Student: The target is a DUF2384 domain-containing protein from Bacteroidota: MADGLIQEIRDKWLQIIAFVEERFDKKPDLNAILFLIGVRELGELRDTPFSKEEKVHLMHIATCKILSYSGYYEHVGSDQNGWPAWENIIPLPNLGYLEQENLMRQHIVEYFEYEEIIQFH

The starting design is a nanobody: EVQLVESGGGVVQPGGSLRLSCAASGFTSDPFFYYWYRQAAGIERELIASITLGDFTKYVDSVKGRFTISRDNSENTMYLQMNSLRAEDTGLYYCAAYVYLPSLDNFLLYWGQGTLVTVSS

This is the structural model for those sequences.
């Protein structure tokens, strides 16, 4: 059962990569997918490209949203710029780098599933 | 050359219907997000409908149940089906799209030139 779940998450992750790659015209890394999620969560139109600082902020917003499924963050409204504001509720686990990436991938899969962004096979 | 071209505007009686199209051309990859805005004389553009990743749709209250946004990725075209039109729906209708540009590692916003909808008896 654990091996089947791990394989299921891996298969869904690859489908997300293919979906995004088709639209990005390049293979996305983790940060690129978080940036995309952040833009979706922001929802506002910008006439200008996002600055480096804004892209980091959008990746943070995405991280809070996806980790909120496990209770780490709670949406608390909007900040002074109108961007989604989040509060850390439960301390994040002290994980190694690879374990953190796996946690993020799992939650990204849950986001695409829960938000019904793609139909998984 | 990257562009968005709206069509389908015209003069219609109250209670009538129109179908707007927004054709995207010149993009190396499909837009991620499509929007419809409208602008009545003397006021700011109003977001009225959006269709985003996974074909998730949103509408402002004034058009819910009357307008339907959709997209056809095979034709690179977005649509706005407008039913039960009212005089207050009169205005210029703009489509907008966010496109990811790999060379910039960023999203850019593109606008069409607008198509006029007049609802009058």
């Amino acid at each position: 059962m654990a091996d089947g779940l791990i394989q299921e998450i891996r298969d869904k992750w690859l489908q997300i990569i293919a979906f995004v790659e088709e639209r990005f015209d390049k293979k996305p890394d983790l940060n690129a997918i978080l940036f995309l999620i952040g833009v979706r969560e922001l929802g506002e139109l910008r006439d200008t490209p996002f600055s480096k600082e804004e892209k980091v902020h959008l990746m943070h917003i995405a991280t809070c949203k996806i980790l909120s499924y496990s209770g780490y963050y709670e949406h608390v409204g909007s900040d002074q710029n109108g961007w989604p504001a989040w509060e850390n509720i439960i301390p994040l686990p002290n994980l190694g780098y690879l374990e953190q990436e796996n946690l993020m991938r799992q939650h990204i899969v849950e986001y695409f599933e829960y938000e019904e962004i793609i139909q998984f096979h | 050359e990257v562009q968005l071209v709206e069509s389908g505007g015209g003069v219609v009686q109250p209670g009538g219907s129109l179908r707007l199209s927004c054709a995207a051309s010149g993009f190396t990859s499909d837009p991620f997000f499509y929007y419809w805005y409208r602008q009545a004389a003397g006021i700011e553009r109003e977001l009225i409908a959006s269709i985003t990743l996974g074909d998730f749709t949103k509408y402002v209250d004034s058009v819910k149940g009357r307008f339907t946004i959709s997209r056809d990725n095979s034709e690179n075209t977005m649509y706005l089906q407008m039913n039960s039109l009212r005089a207050e729906d009169t205005g210029l209708y703009y489509c907008a799209a966010y496109v990811y540009l790999p060379s910039l590692d960023n999203f850019l916003l593109y606008w069409g030139q607008g198509t006029l909808v007049t609802v009058s008896s």

How does it sit on the target?

Tutor: It has no reliably predicted placement. All structures and effects on binding here are computed, so treat them as plausible estimates rather than measurements. Numbering runs sequentially along each chain, with no antibody scheme.

Student: With that design as the reference, does Phe107Tyr, in the binder's CDR3 loop, weaken or strengthen binding?

Tutor: It weakens predicted binding. The change adds a hydroxyl to the ring, but neither version docks convincingly, so contacts cannot tell us why.

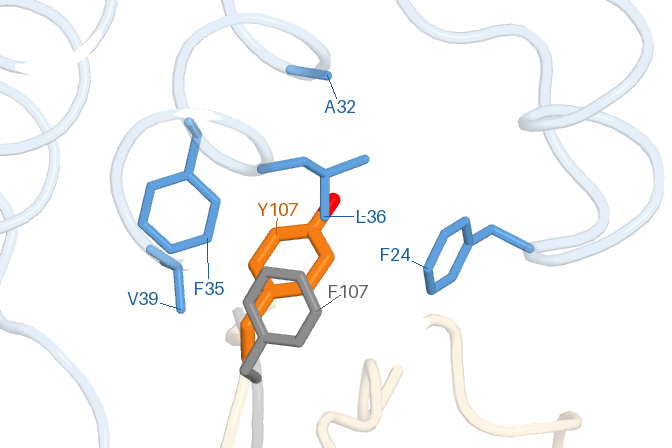
Phe107Tyr, with the old side chain gray, the new one orange, and target residues including Phe24, Phe35 and Leu36 blue. These views use one predicted model apiece and draw its polar contacts as dashes; the discussion ignores those that don't recur across predictions.

Student: True or false: Tyr100Lys with Leu109Met, both in CDR3, would impair recognition.

Tutor: True, as modelled. A ring becomes a flexible cation and a branched side chain becomes unbranched. Placement remains uncertain, and neither change can be singled out.

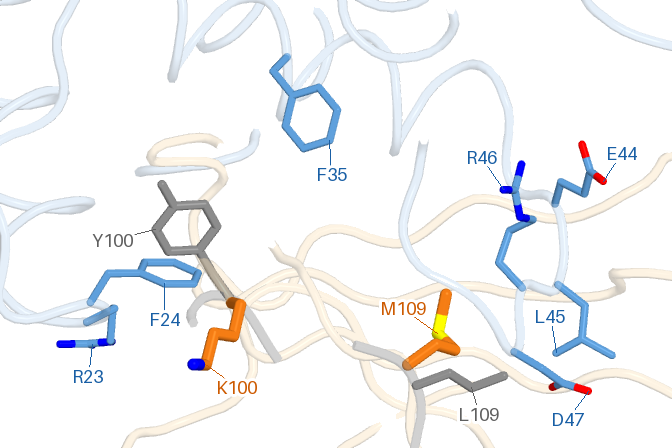
Tyr100Lys and Leu109Met, with target residues including Phe24, Phe35 and Leu45.

Student: Would Asn106Glu in CDR3 be a gain or a loss?

Tutor: A predicted loss. A neutral amide becomes a longer, negatively charged side chain, with no dependable interface to explain the result.

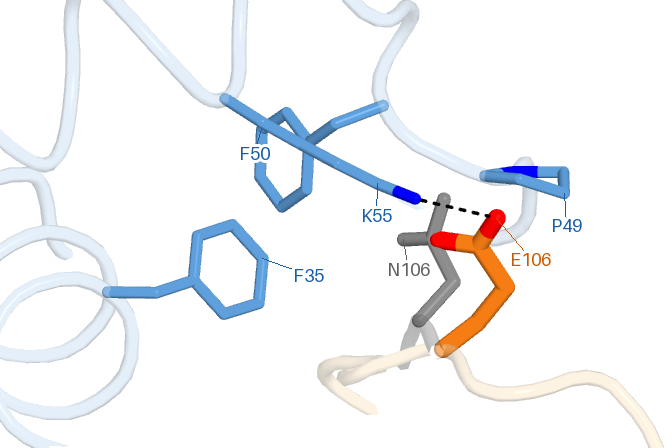
Asn106Glu, with target Phe35, Pro49, Phe50 and Lys55.

Student: Is Phe56Gly in CDR2, with Pro102Arg in CDR3, harmful or helpful?

Tutor: Very helpful, the prediction suggests, and this becomes the reference. The binder now has a credible placement. Its Gly56 forms a backbone-to-backbone hydrogen bond with target Glu116. Its Arg102 rests against target Asp25, forming a salt bridge and hydrogen-bonding to that residue's backbone. Glycine may allow a close approach while arginine supplies a complementary charge, but this round cannot divide the credit.

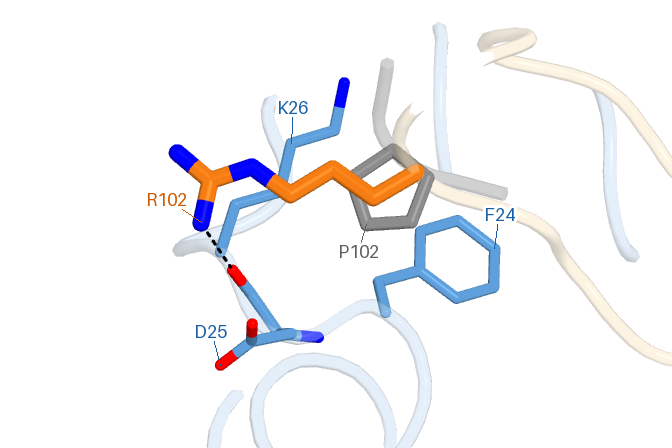
Pro102Arg, with target Phe24, Asp25 and Lys26.

Student: Does Leu101Asp in CDR3 weaken or strengthen binding?

Tutor: It weakens modelled binding, so the reference stays. Neither residue touches the target consistently. Elsewhere, binder Asp30 loses its salt bridge to target Arg23, binder Thr52 loses its hydrogen bond to target Glu116, and packing around target Leu45 shifts. The effect is presumably indirect.

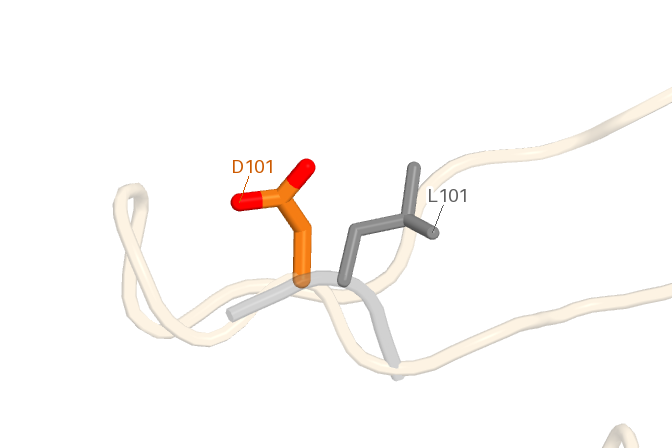
Leu101Asp, with no target residue near enough to draw.

Student: True or false: Phe33Tyr in CDR1, with Asn106Asp, would impair recognition.

Tutor: True, and severely, by prediction. In the reference, binder Phe33 lies against target Leu36, Arg40 and Ile117. Binder Asn106 meets target Pro49 and Phe50, hydrogen-bonding to the latter's backbone. The variant has no reliable placement. The added hydroxyl may fit poorly, or aspartate may fail because its side chain cannot donate a hydrogen bond.

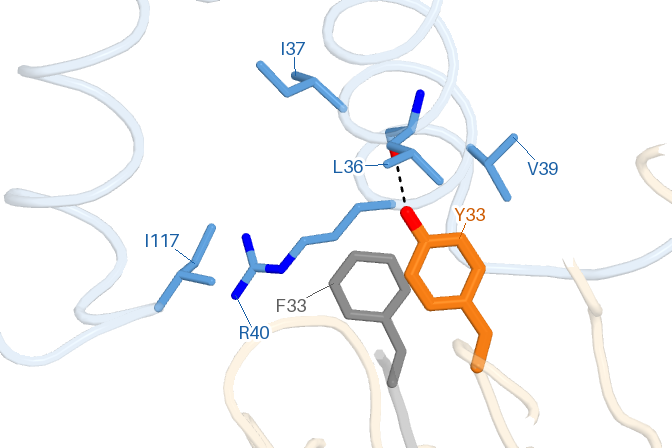
Phe33Tyr, with target residues including Leu36, Arg40 and Ile117.

Student: Would Gly56Ala be a gain or a loss?

Tutor: A large predicted loss. Glycine's backbone bond to target Glu116 disappears, as does binder Thr52's bond to the same residue, while alanine only grazes target Arg40. New packing elsewhere does not compensate. This turn probably needs glycine's small size or its unusual backbone angles.

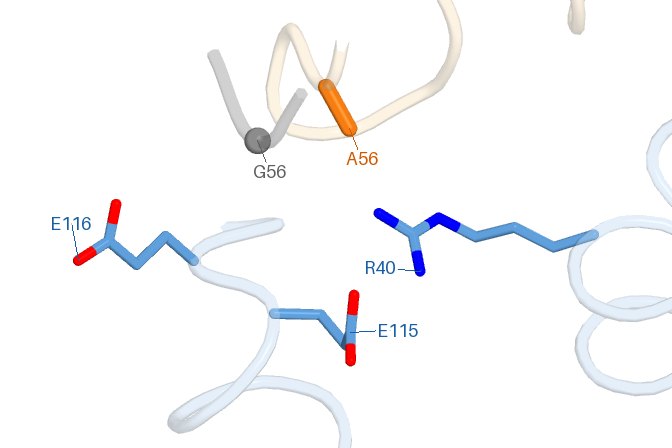
Gly56Ala, with target Arg40, Glu115 and Glu116.

Student: Is Tyr98Arg with Phe107Tyr, both in CDR3, harmful or helpful?

Tutor: Very harmful, as computed. Binder Tyr98 normally contacts target Val39 and Phe50 and hydrogen-bonds to the backbones of Glu44 and Arg46. Binder Phe107 nestles among target Phe24, Phe35, Leu36 and Val39. With both changed, docking becomes uncertain. Extra charge and polarity plausibly suit these oily surfaces poorly.

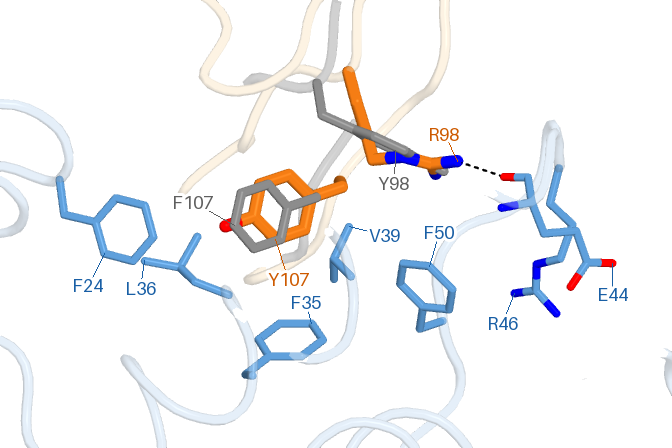
Tyr98Arg and Phe107Tyr, with target residues including Phe35, Val39 and Phe50.

Student: Does Arg102Thr with Asp105Glu, also in CDR3, weaken or strengthen binding?

Tutor: It greatly weakens expected binding, leaving no trustworthy placement. The reference pairs binder Arg102 with target Asp25, and binder Asp105 with target Lys26 and Lys55. Threonine cannot form a salt bridge, while glutamate keeps its charge but may carry it too far out. Either could be responsible.

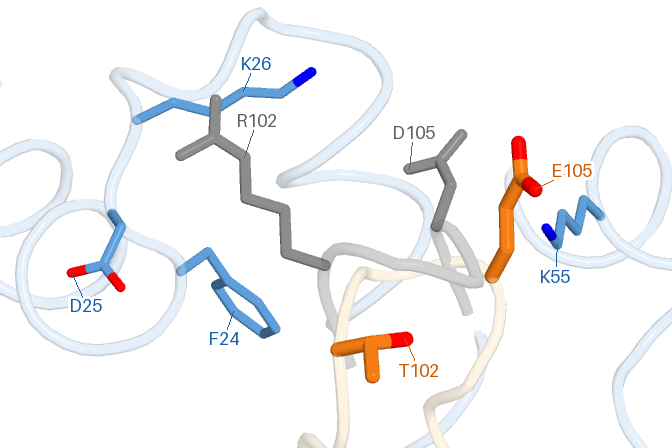
Arg102Thr and Asp105Glu, with target Phe24, Asp25, Lys26 and Lys55.

Student: True or false: Gly54Asn with Gly56Asn, in CDR2, would impair recognition.

Tutor: True; predicted recognition falls sharply. Binder Gly54 and Gly56 bond backbone to backbone with target Ile117 and Glu116 respectively, whereas the variant cannot be placed securely. That fits a need for glycine at 56, though it does not isolate position 54.

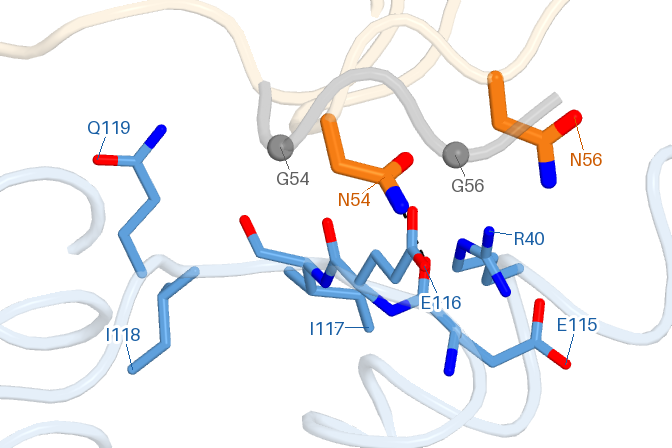
Gly54Asn and Gly56Asn, with target residues including Glu116 and Ile117.

Student: Would Tyr35Val in CDR1, with Tyr98Trp, be a gain or a loss?

Tutor: A large loss, as modelled. Binder position 35 trades a glancing contact with target Val39 for packing against Leu45. Binder Trp98 touches target Val39, Leu45, Arg46 and Phe50, but lacks tyrosine's hydrogen bonds to the Glu44 and Arg46 backbones. Broader packing may be a poor substitute for those bonds, although valine could share the blame.

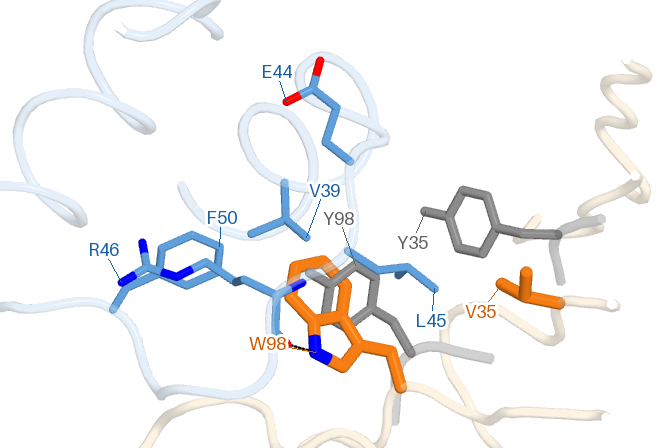
Tyr35Val and Tyr98Trp, with target Val39, Glu44, Leu45, Arg46 and Phe50.

Student: Is Asp55Gly in CDR2 harmful or helpful?

Tutor: Helpful, by prediction, and it joins the reference. Aspartate only brushes target Glu116 and Gln119, and glycine only brushes Glu116. Elsewhere, binder Ser29 gains a hydrogen bond and packing with target Glu22, while binder Asp30 swaps its salt bridge to target Arg23 for a backbone hydrogen bond. Removing a negative charge near target Glu116, or loosening the turn, may explain the benefit.

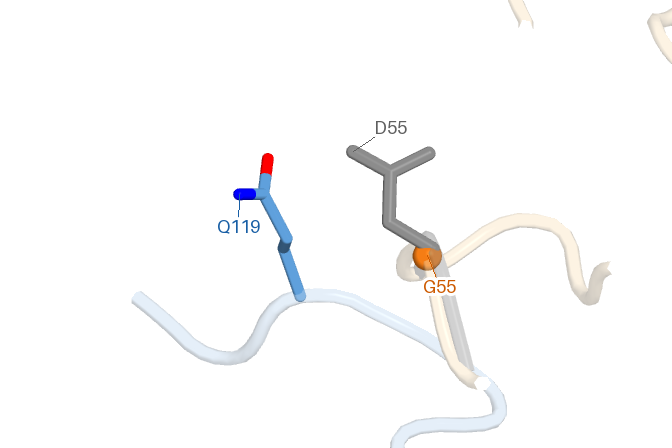
Asp55Gly, with target Gln119.

Student: Does Asp30Tyr in CDR1, with Leu53Gln in CDR2, weaken or strengthen binding?

Tutor: It weakens computed binding. Binder Tyr30 hardly reaches target Arg23, losing the backbone hydrogen bond. Binder Gln53 still meets target Phe19, but lacks leucine's packing against Arg23 and backbone bond to Ile117. Binder Ser29 also lets go of target Glu22, so this edge seems to loosen.

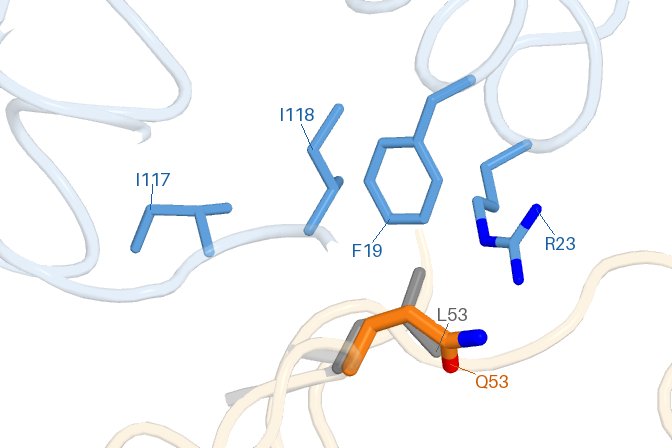
Leu53Gln, with target Phe19, Arg23, Ile117 and Ile118.

Student: True or false: Thr52Phe with Lys58Ile, both in CDR2, would impair recognition.

Tutor: True, according to the prediction. Binder Phe52 keeps contact with target Ile117 and adds Leu36 and Arg40, but gives up threonine's hydrogen bond to the Glu116 backbone. Binder Ile58 still touches target Arg40, without lysine's like charge, yet loses the salt bridge to Glu41. The lost polar contacts may outweigh the added packing.

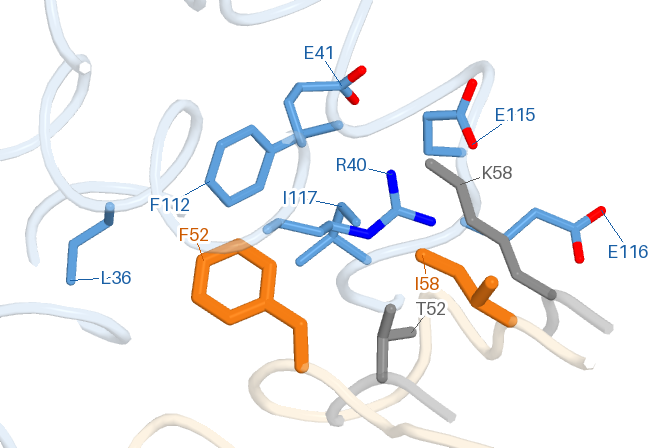
Thr52Phe and Lys58Ile, with target residues including Arg40, Glu41, Glu116 and Ile117.

Student: Would Leu101Asp be a gain or a loss now that the reference carries Gly55?

Tutor: Neither; predicted binding is about level, and the reference keeps leucine. Again, neither residue holds a lasting target contact. Compared with the earlier round, this suggests that a change's cost can depend on the rest of the binder.

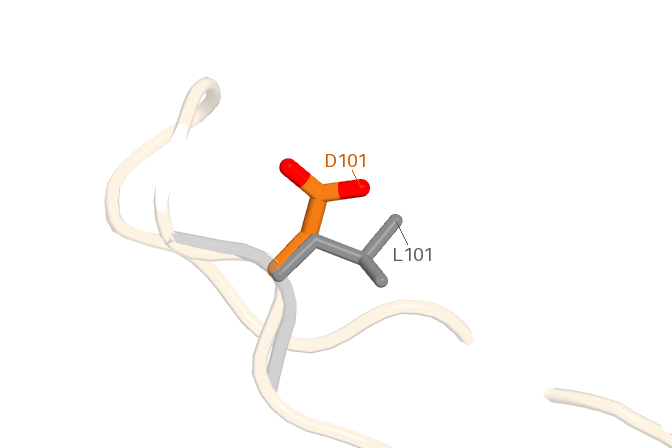
Leu101Asp, with no target residue within drawing distance.

Student: Is Thr52Asp with Phe107Met harmful or helpful?

Tutor: Very harmful, as predicted, and the placement becomes unreliable. Aspartate lacks the hydroxyl that binder Thr52 offers the target's Glu116 backbone. Methionine is oily, but lacks the ring that binder Phe107 sets among target Phe24, Phe35, Leu36 and Val39. Either loss could matter.

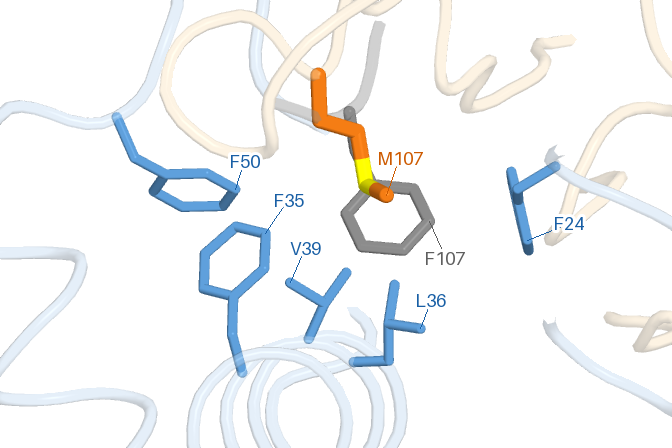
Phe107Met, with target Phe24, Phe35, Leu36, Val39 and Phe50.

Student: Which design ranks highest overall?

Tutor: The one carrying Asp55Gly, Phe56Gly and Pro102Arg. It ranks far above the start and has a confidently predicted interface: EVQLVESGGGVVQPGGSLRLSCAASGFTSDPFFYYWYRQAAGIERELIASITLGGGTKYVDSVKGRFTISRDNSENTMYLQMNSLRAEDTGLYYCAAYVYLRSLDNFLLYWGQGTLVTVSS

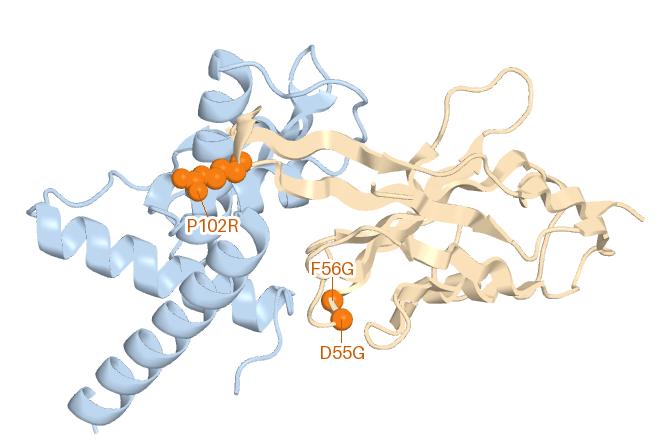
The whole final complex, with the target pale blue, the binder pale orange, and side chains that differ from the start as orange spheres.

Student: So what does this target want from a binder?

Tutor: The predictions favor aromatic rings against its hydrophobic helical surface. Binder Phe32, Phe33 and Phe107 gather around target Leu36, while binder Tyr98 combines packing with hydrogen bonds to the target's Glu44 and Arg46 backbones.

They also favor a compact CDR2 lying along target Glu116 and Ile117, with a hydroxyl at binder 52, leucine at 53 and glycines from 54 to 56. Around that core, polar groups should match their partners: binder Arg102 with target Asp25, binder Asp105 with target Lys26 and Lys55, binder Lys58 with target Glu41, and binder Asn106 with the target's Phe50 backbone.

They disfavor even a methyl at binder 56, aspartate at 55, a ring hydroxyl at 107, and trading hydrogen bonds for bulk. The glycines at 55 and 56 have the clearest support, since most other positions change only in pairs or are judged from contacts alone.